# Designing a nanobody against a zinc finger Ogr/Delta-type domain-containing protein

The target was a zinc finger Ogr/Delta-type domain-containing protein from the Bacteroidota/Chlorobiota group.

Target sequence: MEKLKCKYCGAILDTVLLPPENDWGVEYLMVCMNNECSYYVKGWDWMLEKYNVKASYRYKVNTFHGDDGPLSIRSPLDYTGWVVKKFNEKEGG

Starting nanobody, numbered sequentially along the chain: QVQLQESGGGLVQPGGSLRLSCAASGRISSSYFVSWFRQAPGKEREFVAVAIDGFRLIFYADSVQGRFTVSRDDAKNTVYLQMNSLKPEDTAVYYCAIVRPRDFFNEEYYWGQGTQVTVSA

The structures and binding effects described here, however plausible, were computed rather than measured.

## CDR2 and CDR3

The first variant changed F to R at position 59 and F to W at position 105, and its predicted grip stayed about the same. In CDR2, R59 gave up packing against target M47, A55 and R74, kept target V53 and hydrogen-bonded to the target's N52 backbone. In CDR3, W105 settled against target K42. The pose shifted, and gains may have offset losses. The starting design remained the reference, the best design so far.

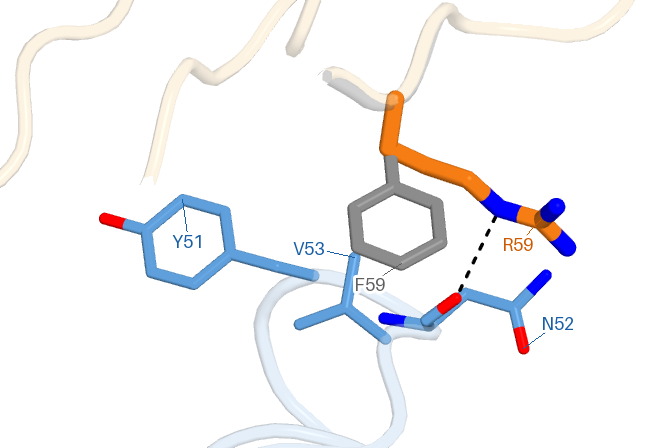
F to R at position 59 near target Y51, N52 and V53, with the old binder overlaid on the new pose (old side chain gray, new orange, target blue). Each close-up shows one of several predicted models, with close polar atoms joined by dashes; only those that persist from model to model count as bonds in the text.

Engineered into the reference, D to F at position 53 and P to Y at position 101 loosened predicted binding. D53 had formed a salt bridge with target K60 and hydrogen bonds with target S72, which a phenyl ring cannot supply. P101 had rested against target W46 and Y57. No reliable pose emerged, so the cause stayed uncertain.

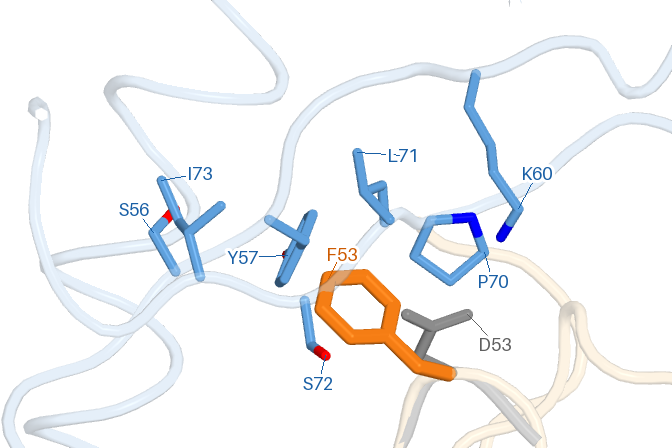
D to F at position 53, overlaid on the earlier pose near target K60, L71 and S72.

The variant with D to Y at position 53 and E to L at position 107 lost predicted affinity. It replaced the same CDR2 carboxylate with another ring and altered a CDR3 residue lying against target W46. It could not be placed reliably either, and the loss of D53's polar contacts was a plausible common cause.

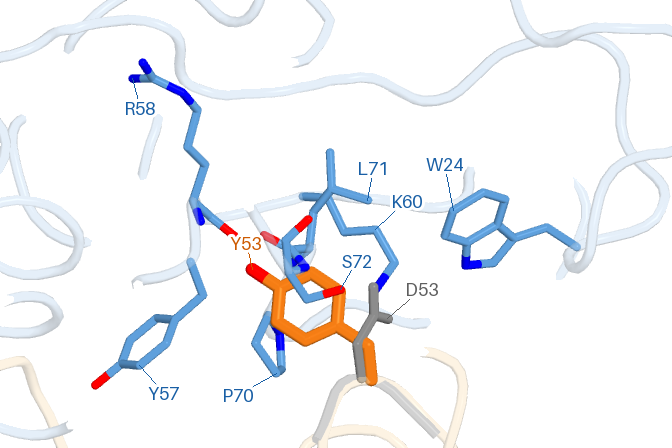
D to Y at position 53, overlaid on the earlier pose near target W24, K60 and S72.

With I to L at position 52, L to Y at position 57 and E to S at position 107, the modelled interface bound far better. Both CDR2 positions kept their partners: target M47 and S72 for L52, and target S72 and R74 for binder Y57. The short S107 only grazed target W46, while binder P101 gained packing against target P70. These modest differences did not explain so large a gain. All three changes entered the reference.

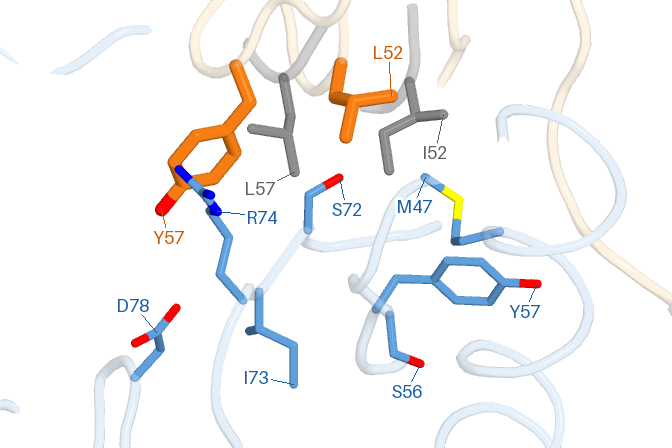
L to Y at position 57 and I to L at position 52, beside target M47, S72 and R74.

Changing S to D at position 30, R to S at position 56 and R to Y at position 100 weakened predicted binding. Y100 still hydrogen-bonded to target D68 but lacked arginine's salt bridge. S56 bonded to target D23 instead of target Y79, and D30 in CDR1 brushed target D23. Removing two positive charges and adding a negative one probably suited this acidic surface poorly.

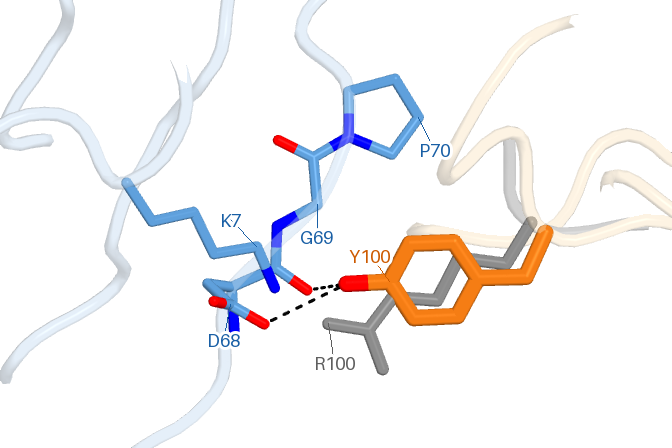
R to Y at position 100, beside target D68, G69 and P70.

With D to Q at position 53 and Y to L at position 57, recognition was predicted to deteriorate sharply. The longer, neutral Q53 kept the hydrogen bond to the target's S72 backbone but traded the one to its side chain for target Y79. L57 touched the same residues as tyrosine had. The contacts therefore pointed toward position 53, although neither change was tested alone.

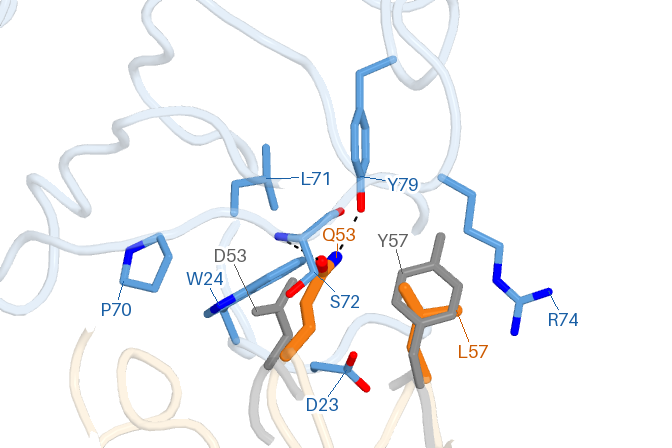
D to Q at position 53 and Y to L at position 57, near target S72, R74 and Y79.

## The hydrophobic core around target W46 and Y51

The binder was altered by V to W at position 50, F to W at position 59 and R to Q at position 100, and its predicted grip loosened greatly. V50 had lain against target Y51, and F59 against target V53 and R74. Tryptophans may have crowded these sites, and glutamine could not form R100's salt bridge with target D68, but there was no dependable pose to check.

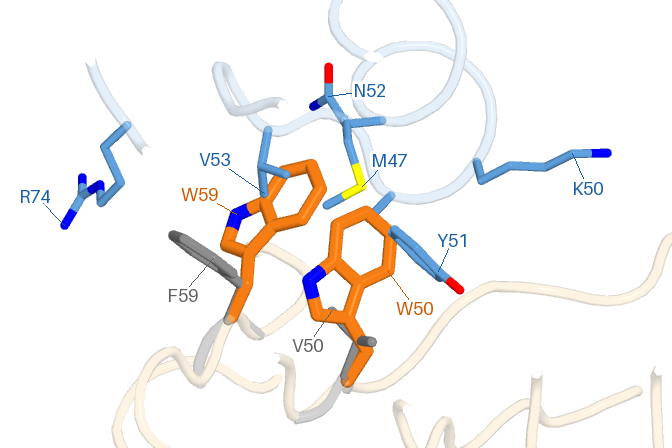
V to W at position 50 and F to W at position 59, overlaid on the earlier pose near target Y51, V53 and R74.

Introduced into the reference, S to R at position 31, F to W at position 33 and Y to W at position 109 loosened computed binding. R31 exchanged hydrogen bonds to target K60 and D68 for a salt bridge with target D67. W33 kept phenylalanine's partners and added target S72, while W109 swapped a hydrogen bond to target Y51 for broader packing. The added contacts apparently did not repay the lost bonds or the extra bulk.

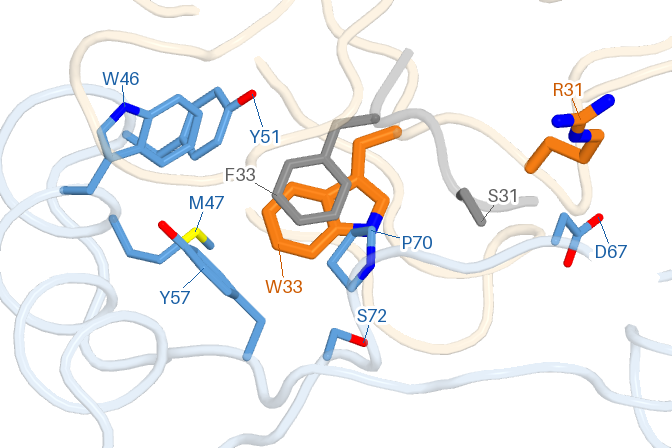
F to W at position 33 and S to R at position 31, with target W46, M47, Y57 and D67.

The variant with L to F at position 52 and F to I at position 104 lost much predicted affinity. L52 had fitted against target M47 and S72, where a ring may have been too large. F104 had covered target K42, G43, W46 and Y57, perhaps too wide a patch for isoleucine. Without a trustworthy pose, both ideas remained conjecture.

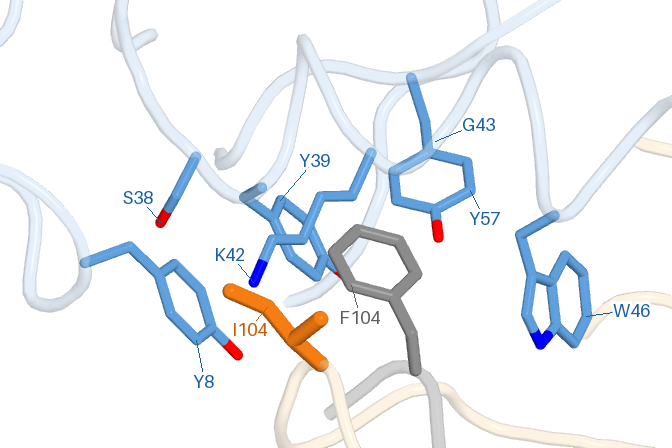
F to I at position 104, near target K42, G43, W46 and Y57.

## CDR1 and the rim of the interface

With S to I at position 30 and F to G at position 105, the modelled interface bound better. S30 had scarcely reached target W24, whereas I30 packed against target D23 and W24, plausibly giving the indole a useful nonpolar neighbour. Position 105 made no lasting contact before or after, though nearby D103 gained packing on target Y8 as R102 lost a backbone hydrogen bond to it. Both changes were carried forward.

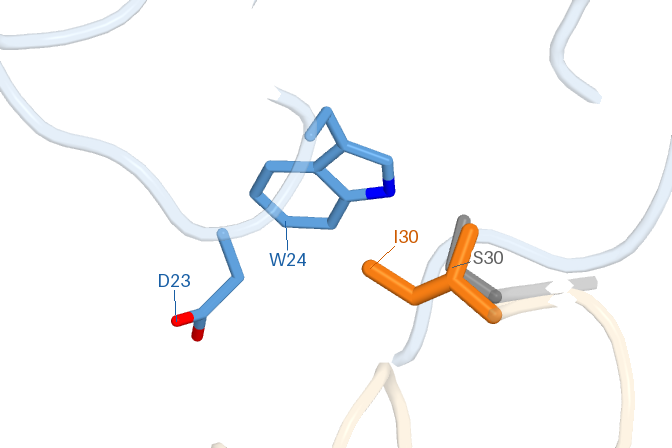
S to I at position 30, beside target D23 and W24.

Changing I to P at position 30 and F to V at position 33 greatly weakened predicted binding. F33 had spanned target W46, M47, Y57 and P70, probably beyond the reach of valine. Proline replaced the side chain resting on target W24 and may also have distorted CDR1. No convincing pose was found.

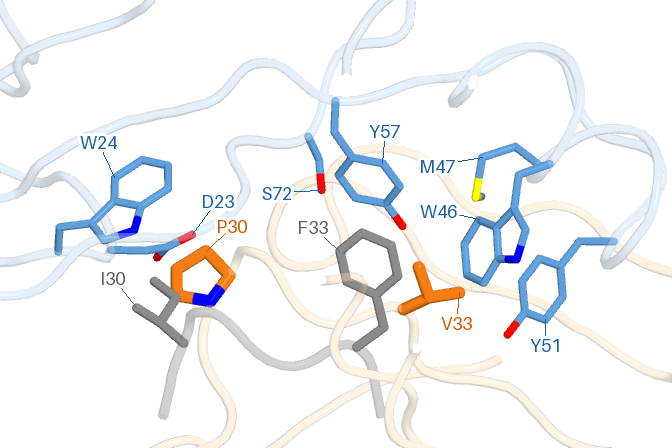
F to V at position 33 and I to P at position 30, with target W24, W46, M47 and Y57.

With Y to L at position 57 and Y to D at position 109, recognition was predicted to improve. Y109 had only skimmed target W46 and K50, whereas D109 formed a salt bridge with that lysine. L57 kept target R74 but left target S72, whose backbone now bonded to binder R56. Binder S31 also gained target D67, and F33 regained target Y51. The salt bridge was a likely contributor, though not isolated. Both changes joined the reference, returning position 57 to its starting leucine.

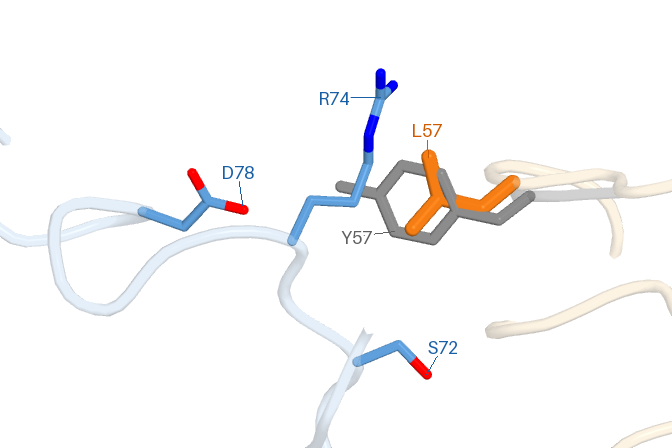
Y to L at position 57, near target S72, R74 and D78.

## Contacts around target S72 and the adjoining surface

The binder was altered by D to N at position 53, V to S at position 99 and P to I at position 101, and its predicted grip loosened. Like glutamine earlier, N53 lost the hydrogen bond to the target's S72 side chain and gained one to target Y79. S99 gave up valine's packing on target W46, and I101 kept proline's packing but lost its backbone hydrogen bond to target Y39. Any of these losses could have mattered.

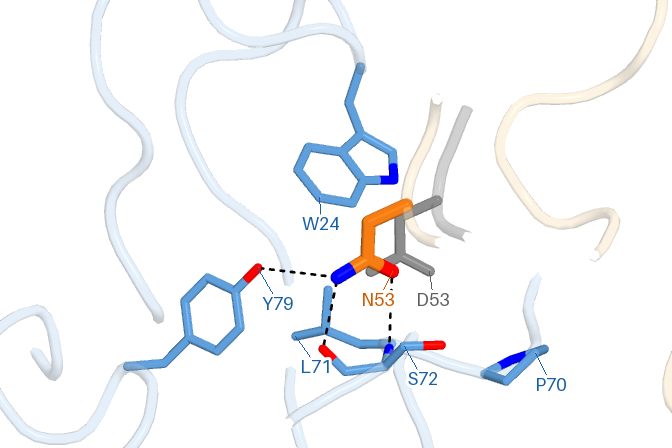
D to N at position 53, with target W24, S72 and Y79.

Built into the reference, S to D at position 29, I to Y at position 30 and R to K at position 102 reduced computed binding. D29 sat close to target D67, probably repelling it. Y30 made only glancing contact with target D23 and W24, and K102, though still positive, lost arginine's salt bridge with target D68. Binder D53 also lost its side-chain hydrogen bonds to target S72.

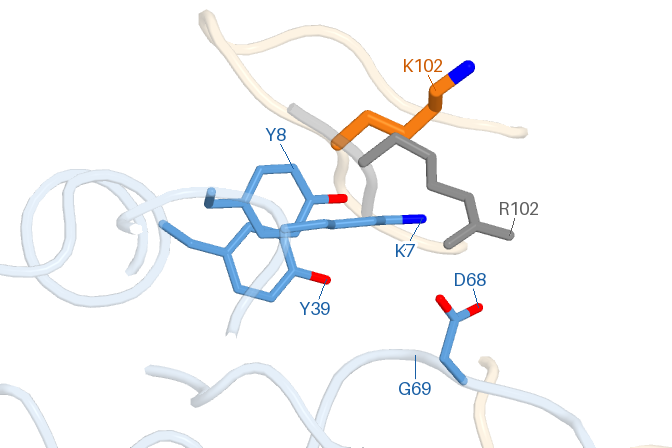
R to K at position 102, near target K7, Y8, Y39 and D68.

The variant with F to L at position 33 and F to Y at position 104 showed a large loss of predicted affinity. L33 held target W46, M47 and Y51 but no longer reached target Y57 or P70, and binder D53 lost its hydrogen bonds to target S72. Position 104 went from slight contact with target K42 to none that persisted, so the smaller side chain at position 33 seemed the likelier cause.

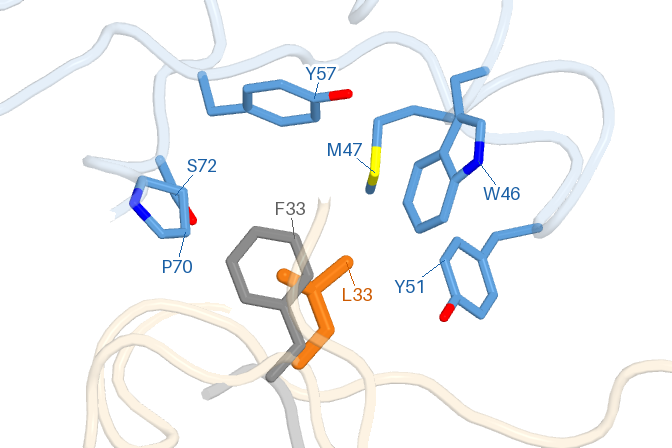
F to L at position 33, among target W46, M47, Y51, Y57 and P70.

With S to G at position 29 and R to M at position 56, the modelled interface bound worse. M56 packed against target N22 and W24 but could not replace arginine's hydrogen bonds to the target's S72 backbone and Y79. G29 lost only a faint contact with target D67, yet may have made CDR1 more mobile, since I30 lost target D23 and S31 lost target K60. The reference was retained.

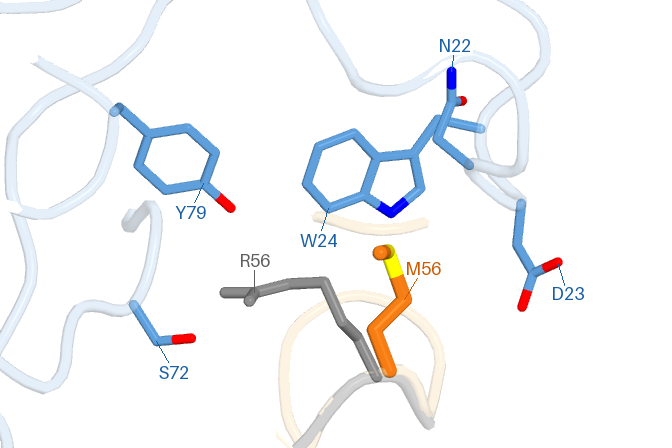
R to M at position 56, near target N22, W24, S72 and Y79.

## The whole interface

The best design was the twelfth variant, predicted to bind far better than the start. It carried S to I at position 30, I to L at position 52, F to G at position 105, E to S at position 107 and Y to D at position 109.

Final sequence: QVQLQESGGGLVQPGGSLRLSCAASGRISISYFVSWFRQAPGKEREFVAVALDGFRLIFYADSVQGRFTVSRDDAKNTVYLQMNSLKPEDTAVYYCAIVRPRDFGNSEDYWGQGTQVTVSA

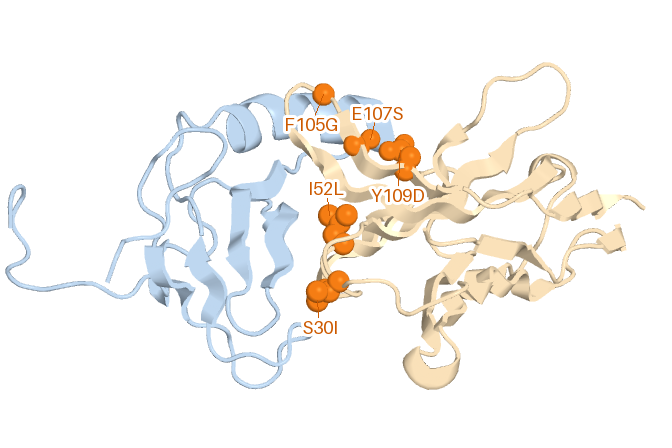
The final complex, with the target pale blue, the binder pale orange and side chains that differ from the start as orange spheres.

The predictions favored a closely fitted hydrophobic core, although changes always came in groups and each residue's role was inferred. Binder F33 spanned target W46, M47, Y51, Y57 and P70, and variants with smaller or larger residues there all fared worse. Binder F37, F47 and V50 surrounded target Y51, V99 and P101 met target W46, and the aliphatic L52 lay against target M47.

Around that core, the predictions favored specific polar partners: aspartate at position 53 for target S72, arginine at 56 for target S72 and Y79, serine at 31 for target K60 and D67, and arginines at 100 and 102 for target D68. At the rim, they favored isoleucine at 30 against target W24 and aspartate at 109 opposite target K50. They argued against replacing binder D53, even with a similar amide, putting bulky rings at positions 50 or 52, and adding acidic CDR1 residues beside target D23 or D67.